# Shaping an antibody against butyrate kinase

A single phenylalanine is the only aromatic residue in a site made of strands, loops and helices on our target, a bacterial butyrate kinase. The binder is an antibody Fv.

Target sequence: MSKIFKILTINPGSTSTKIAVFDNEDLVFEKTLRHSSEEIGKYEKVSDQFEFRKQVIEEALKEGGVKTSELDAVVGRRRTS

Starting binder: VH: EVQLVQSGAEVKKPGESLKISCKGSGYKFTTYSIGWVRQMPGKGLEWMGIIRVVRSITRYSPSFQGQVTISADKSITTAYLQWSSLKASDTAMYYCARRTPNIDTGILDLWGQGTLVTVSS VL: DIVMTQTPLSSPVTLGQPASISCRSSQSLVKSDGDTYLSWLQQRPGQPPRLLIYEVSERASGVPDRFSGSGAGTDFTLKISRVEAEDVGVYYCMQSLQSPYTFGGGTKVEIK

Predicted structure:
């Protein structure tokens, strides 16, 4: 029986973050998370801004019916800013 | 050709069971969800529920929870809507529609031709 | 449930003249991501519904540019700049912000 590899992809942009969940190569759902520089800017520390993004992604996973504990991998792209 | 083809019209009596189908072709079936919409004679559209085909996860409108079963068979790229015991008030046109994988946008970009279900004594 | 209210119920229009259809939602259709989850469907006589406009103003593939959508928050409008015979049918607004998805009551566009 083949293992289903459950993957979260995260593609951050300057005003949005696109996430998608895959079962192997099959897309389960995708969502574009929009956020303003004003929302990000209310956090003084980079670590607090990082935590803010994590909370938004976790909320989106709940909406898509995916628990973070079921994921086998989280794949992201490098941000330049 | 990208299409959803539904099973043919049905004439049934109250109390009978029924399972109607919606076959997707020309696209990757597991990428999209399949939703079901009821249109009673001379009336507007009503959302019944949806299945995320890749994981067989269903969500029902509260008005239809427990009244119908939505399912899919990935191996034959087909979704189903079924009743265990039909009522005369189930007489309607039933459409399937596929939803794009973005969970927040109900973009129903492709619709089946409809299945007329007539339930009379 | 989000209630969607369409006006008018019927819109008889002379060929080549504009038509305008209003849709009001019982609550804002804007989500935390900034997008607005309002679509317009067209149902020609004897045919299934067809996606016309999504995200308020985005035309679906193959939809002529005489169709345009506008609005914000709770108030939305579909316009047909020059009505053609093939535009006869019933138009529905639809919200997909939350389950269950809900539709307006429909507006019948017909040639007078």
């Amino acid at each position: 029986m083949s293992k289903i590899f459950k993957i979260l992809t995260i593609n951050p942009g300057s005003t949005s973050t696109k996430i998608a969940v895959f079962d192997n190569e099959d897309l389960v759902f995708e969502k574009t998370l929009r956020h303003s520089s004003e929302e990000i800017g209310k956090y003084e520390k980079v670590s607090d801004q990082f935590e803010f993004r994590k909370q938004v992604i976790e909320e989106a996973l709940k909406e898509g019916g995916v628990k973070t504990s079921e994921l086998d991998a989280v794949v992201g792209r490098r941000r330049t800013s | 050709e990208v299409q959803l083809v539904q099973s043919g019209a049905e004439v049934k009596k109250p109390g009978e069971s029924l399972k109607i189908s919606c076959k997707g072709s020309g696209y990757k079936f597991t990428t999209y969800s399949i939703g079901w919409v009821r249109q009673m004679p001379g009336k507007g559209l009503e959302w019944m529920g949806i299945i995320r085909v890749v994981r067989s996860i269903t969500r029902y409108s509260p008005s239809f929870q427990g009244q119908v079963t939505i399912s899919a068979d990935k191996s034959i790229t087909t979704a189903y809507l079924q009743w265990s015991s039909l009522k005369a008030s189930d007489t309607a046109m039933y459409y399937c529609a596929r939803r794009t994988p973005n969970i927040d946008t109900g973009i129903l970009d492709l619709w089946g031709q409809g299945t007329l279900v007539t339930v009379s004594s | 449930d989000i209630v969607m209210t369409q006006t008018p119920l019927s819109s008889p229009v002379t060929l080549g003249q504009p038509a305008s259809i209003s849709c009001r939602s019982s609550q804002s259709l804007v989500k935390s991501d900034g997008d607005t989850y309002l679509s317009w469907l067209q149902q020609r006589p004897g045919q299934p519904p067809r996606l016309l406009i999504y995200e308020v103003s985005e035309r679906a593939s193959g939809v002529p540019d005489r169709f345009s959508g506008s609005g914000a928050g709770t108030d939305f409008t579909l316009k047909i700049s020059r009505v053609e015979a093939e535009d006869v049918g019933v138009y529905y607004c639809m919200q997909s912000l939350q389950s269950p998805y809900t539709f307006g009551g429909g507006t019948k566009v017909e040639i007078k």

Numbering is sequential along each chain, and binder residues are marked heavy or light. All structures and outcomes here are computed predictions, with no assay behind them. Each design is made from the running best, initially the starting binder, and compared with it.

## Design 1

How is binding affected by lysine in place of heavy Pro101, serine in place of light Lys31 and glutamate in place of light Asp33?

Negatively, by prediction. Neither version has a reliable position on the target, so contacts cannot explain the result. These CDR-H3 and CDR-L1 replacements are dropped together, their separate effects unknown.

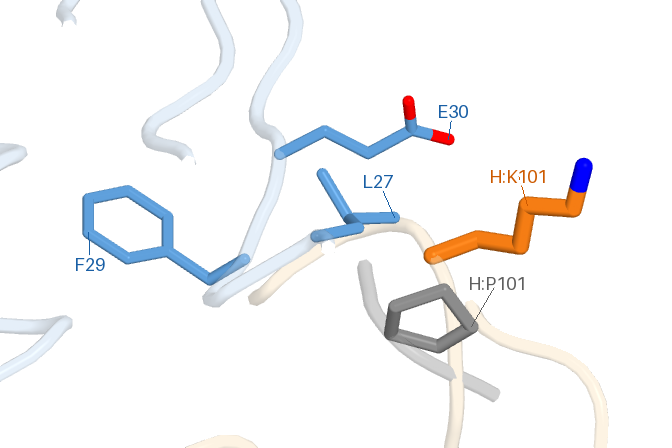
Lysine (orange) in place of heavy Pro101 (gray), with target Leu27, Phe29 and Glu30 (blue). Dashes in these pictures mark polar contacts in a single prediction; some don't hold up in repeat predictions, and the text doesn't count them.

## Design 2

Do tyrosine in place of heavy Pro101, histidine in place of heavy Ile103 and glutamate in place of light Ser32 together help, hurt or do neither?

They hurt predicted binding. CDR-H3 gains aromatic rings and CDR-L1 a negative charge, but placement remains uncertain and no single replacement can be blamed.

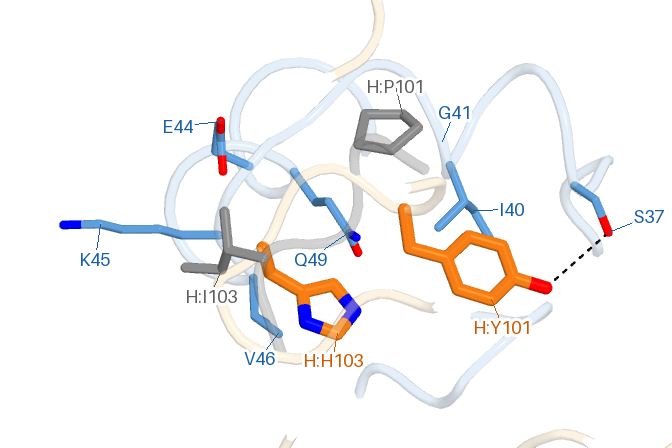
Histidine in place of heavy Ile103 and tyrosine in place of heavy Pro101, with the old binder overlaid on the new pose beside target Ile40, Glu44 and Val46.

## Design 3

What would you expect from arginine in place of heavy Lys28?

Expect roughly unchanged binding. This CDR-H1 position keeps a long, positive side chain, which may explain the tie, though there are no dependable contacts to check. Lysine stays.

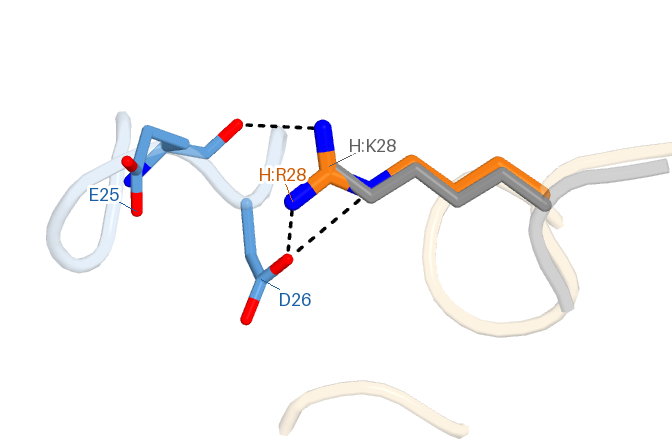
Arginine in place of heavy Lys28, with target Glu25 and Asp26.

## Design 4

Does asparagine in place of heavy Lys28 strengthen, weaken or preserve binding?

It weakens it, by the computed estimate. Since arginine is tolerated, length or positive charge may matter here, although the pose is too uncertain to confirm this.

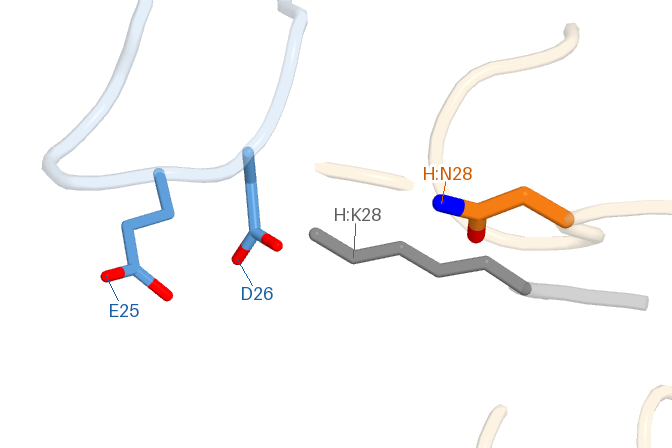
Asparagine in place of heavy Lys28, with target Glu25 and Asp26.

## Design 5

How does histidine in place of heavy Asn102 affect binding?

Negatively, as modelled. A small amide in CDR-H3 becomes a larger ring, but neither version docks clearly enough to reveal a cause.

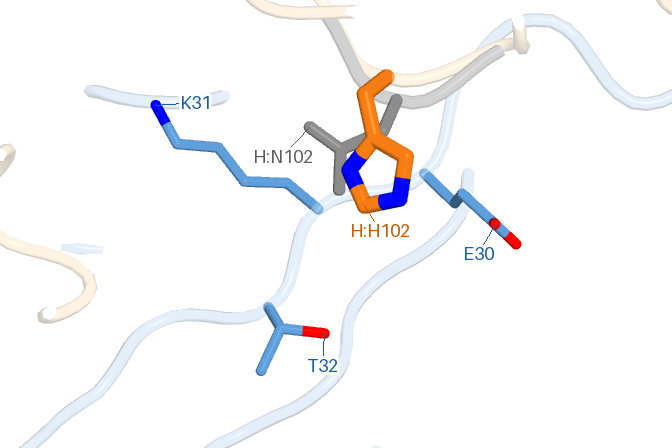
Histidine in place of heavy Asn102, with target Glu30, Lys31 and Thr32.

## Design 6

How would you rate aspartate in place of heavy Val54: helpful, harmful or neutral?

Harmful to predicted binding. A hydrophobic CDR-H2 side chain becomes a charged one, which would be costlier to bury. Without a settled pose, that reason is conjecture.

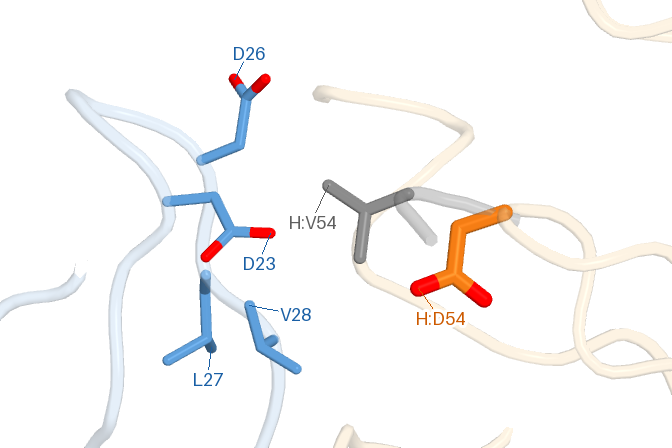
Aspartate in place of heavy Val54, with target Asp23, Asp26 and Val28.

## Design 7

What should happen with tyrosine in place of heavy Arg55?

Expect weaker binding, most likely. CDR-H2 trades a flexible positive side chain for a neutral ring. The lost charge may matter, but no trustworthy contacts show it.

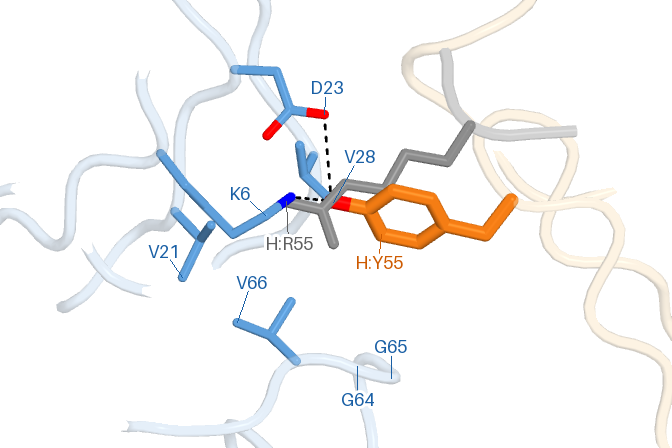
Tyrosine in place of heavy Arg55, with target Lys6, Asp23 and Val28.

## Design 8

What is your best estimate for glycine in place of heavy Pro101, serine in place of light Lys31 and tyrosine in place of light Asp33?

Predicted binding weakens. Glycine can loosen CDR-H3, while CDR-L1 loses charged groups. These effects cannot be separated, and docking is unresolved. The starting binder remains the running best.

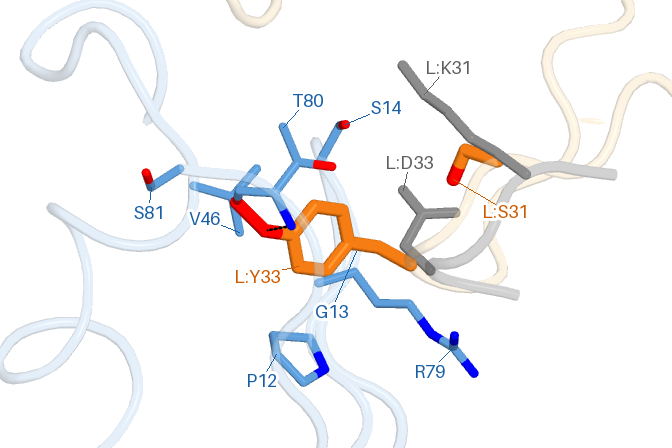
Tyrosine in place of light Asp33 and serine in place of light Lys31, with the old binder overlaid on the new pose beside target Pro12, Ser14 and Arg79.

## Design 9

How is binding affected by asparagine in place of heavy Asp104?

Positively, the prediction says. The binder now has a well-defined position, with this CDR-H3 asparagine resting against target Lys31 and Thr32 and hydrogen-bonding to the latter's backbone.

Asparagine is about the size of aspartate, but is neutral and can donate hydrogen bonds. That plausibly suits an exposed backbone in an acid-rich site. This becomes the running best.

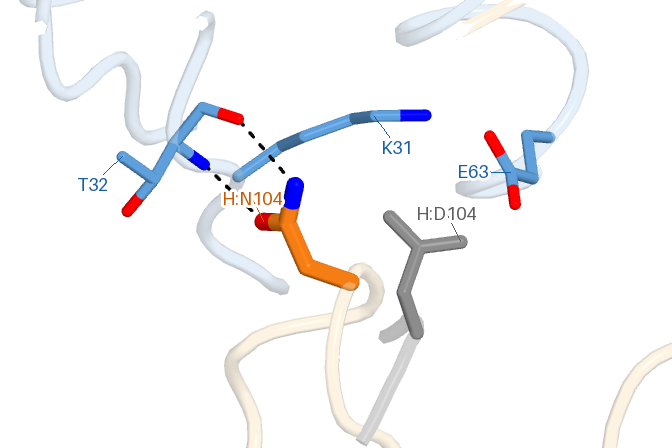
Asparagine in place of heavy Asp104, with target Lys31, Thr32 and Glu63.

## Design 10

Does phenylalanine in place of heavy Asn102 help, hurt or make no difference?

It hurts predicted binding badly. The asparagine lies against target Glu30 and hydrogen-bonds to target Thr32. Phenylalanine's side chain cannot make that bond, and the binder's placement becomes uncertain again. Histidine also fares worse here, suggesting a need for something small and polar. Asparagine stays.

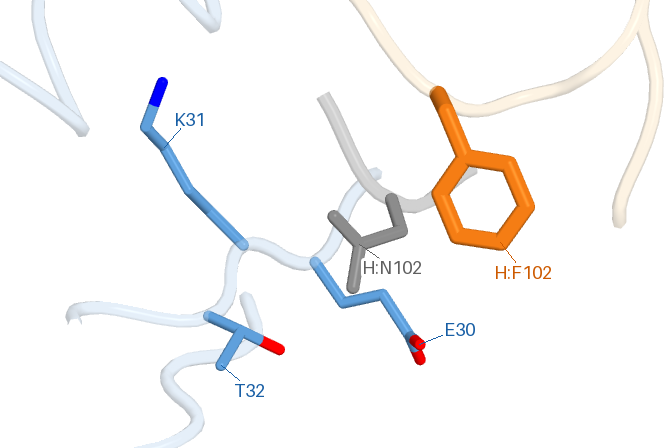
Phenylalanine in place of heavy Asn102, with target Glu30, Lys31 and Thr32.

## Design 11

What would you expect from arginine in place of light Leu97?

Expect stronger binding, probably. Neither the hydrophobic leucine nor the charged arginine touches the target consistently from this CDR-L3 position, so contacts leave the gain unexplained. The replacement is carried forward.

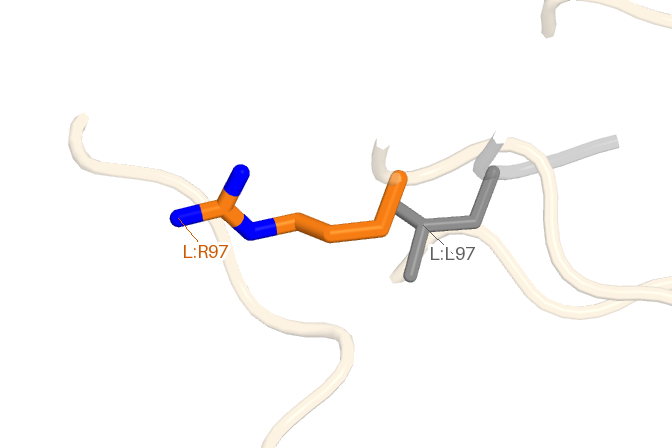
Arginine in place of light Leu97, with no target residue near enough to draw.

## Design 12

Would isoleucine in place of heavy Arg55 strengthen, weaken or preserve binding?

Weaken it, by this prediction. Arginine forms salt bridges with target Asp23 and Glu70, despite lying near the positive target Lys6. Isoleucine keeps only the contact with target Val28. Elsewhere, heavy Arg52 gains a hydrogen bond to that valine's backbone, and light Lys31 stops packing against target Glu63.

The lost bridges probably outweigh any relief from repulsion, which also fits the result with neutral tyrosine. Arginine stays.

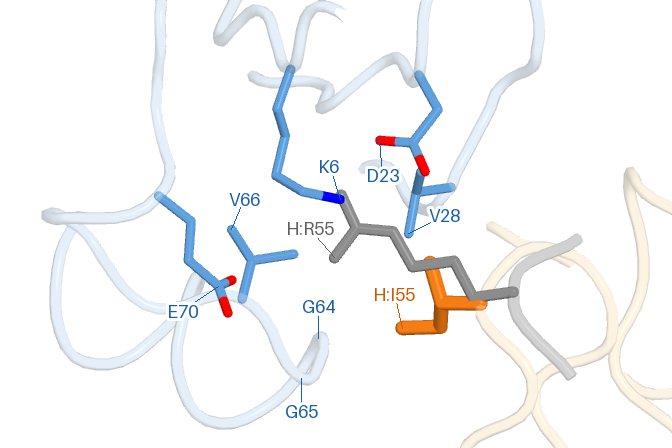
Isoleucine in place of heavy Arg55, with target Lys6, Asp23, Val28 and Glu70.

## Design 13

How does binding respond to leucine in place of heavy Ile103?

Positively, as computed. Both isomers nestle against target Phe29, Lys31 and Glu63 and keep a main-chain hydrogen bond with target Glu30. Light Ser32 loses a hydrogen bond to target Glu59, so the contacts do not explain the gain. Branching farther from the backbone may let leucine fit more comfortably. It joins the running best.

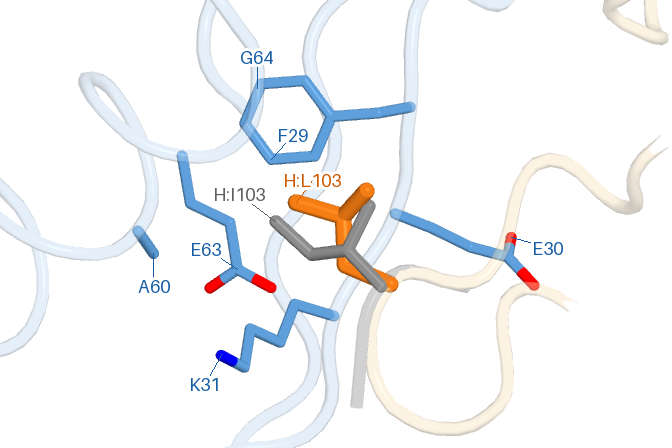
Leucine in place of heavy Ile103, with target Phe29, Glu30, Lys31 and Glu63.

## Design 14

Is lysine in place of heavy Ile107 helpful, harmful or neutral?

Neutral for predicted binding. This CDR-H3 position makes no lasting target contact either way, which may be why it tolerates a charge. The running best keeps isoleucine.

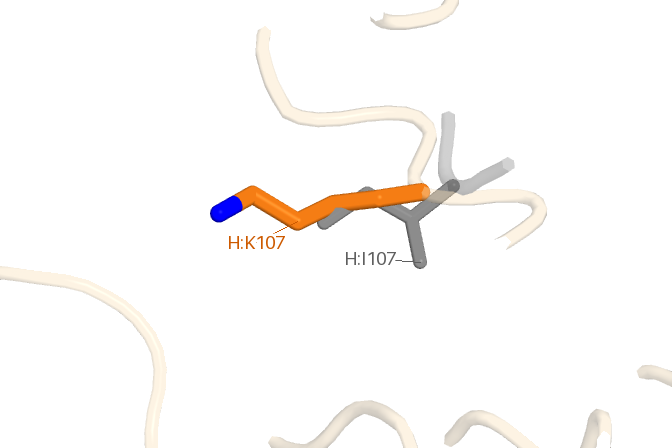
Lysine in place of heavy Ile107, with no target residue close enough to show.

## Design 15

What would you expect with phenylalanine in place of heavy Leu103?

Expect much weaker binding, in all likelihood. The ring retains leucine's partners and also reaches target Gly64, while the backbone hydrogen bond survives. No lost contact accounts for the drop. A bulky, rigid ring may crowd the space between target strand and helix that leucine and isoleucine can occupy. Leucine stays.

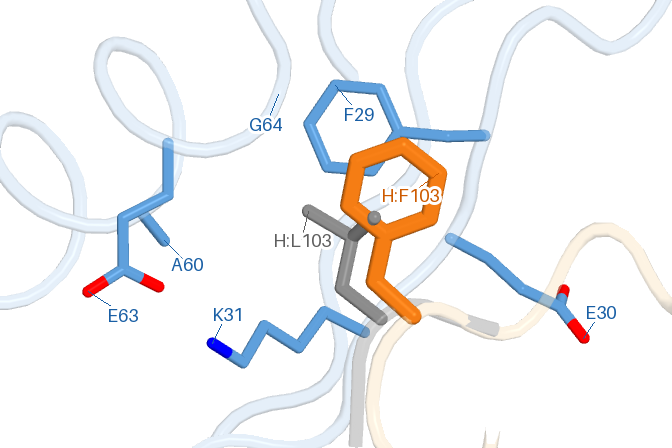
Phenylalanine in place of heavy Leu103, with target Phe29, Lys31, Glu63 and Gly64.

## Design 16

Do leucine in place of heavy Gly106, aspartate in place of light Lys31 and aspartate in place of light Ala60 strengthen, weaken or preserve binding?

They strengthen it, by the computed estimate, and all are kept. In CDR-L1, the old lysine forms a salt bridge with target Glu63. The new aspartate bridges to target Lys31 instead, although it sits near that glutamate's like charge.

Heavy position 106 in CDR-H3 and light position 60 in CDR-L2 have no persistent target contact before or after. The exchanged bridge is a plausible contributor, but no design isolates it.

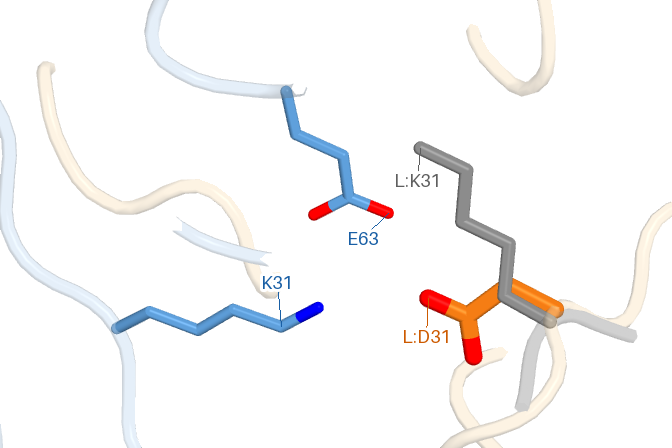
Aspartate in place of light Lys31, with target Lys31 and Glu63.

## What the predictions favor

Design 16 is the overall best, with far better predicted binding than the start and a confidently modelled interface. It carries heavy Leu103, Asn104 and Leu106, and light Asp31, Asp60 and Arg97.

Final binder: VH: EVQLVQSGAEVKKPGESLKISCKGSGYKFTTYSIGWVRQMPGKGLEWMGIIRVVRSITRYSPSFQGQVTISADKSITTAYLQWSSLKASDTAMYYCARRTPNLNTLILDLWGQGTLVTVSS VL: DIVMTQTPLSSPVTLGQPASISCRSSQSLVDSDGDTYLSWLQQRPGQPPRLLIYEVSERDSGVPDRFSGSGAGTDFTLKISRVEAEDVGVYYCMQSRQSPYTFGGGTKVEIK

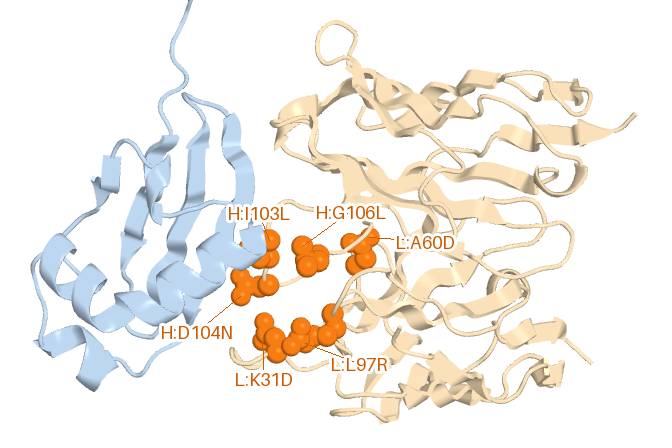
The final complex, with the target pale blue, the binder pale orange and side chains that differ from the start as orange spheres.

The predictions favor a CDR-H3 that follows the target strand, with heavy Pro101 and Leu103 bonding backbone to backbone with target Glu30. They prefer a medium aliphatic side chain at heavy 103, flanked by small neutral amides at heavy 102 and 104.

Around this core, they favor positive charge at heavy 55, facing target Asp23 and Glu70, and at heavy 28, facing target Asp26. Heavy Arg52 and Val54 cover target Val28. An acidic CDR-L1 completes the modelled interface: light Asp31 and Asp33 pair with target Lys31, and light Asp35 with target Arg34.

The predictions discourage aromatic rings at heavy 102 and 103, aspartate at heavy 54 and 104, and removing the positive charge at heavy 28 or 55.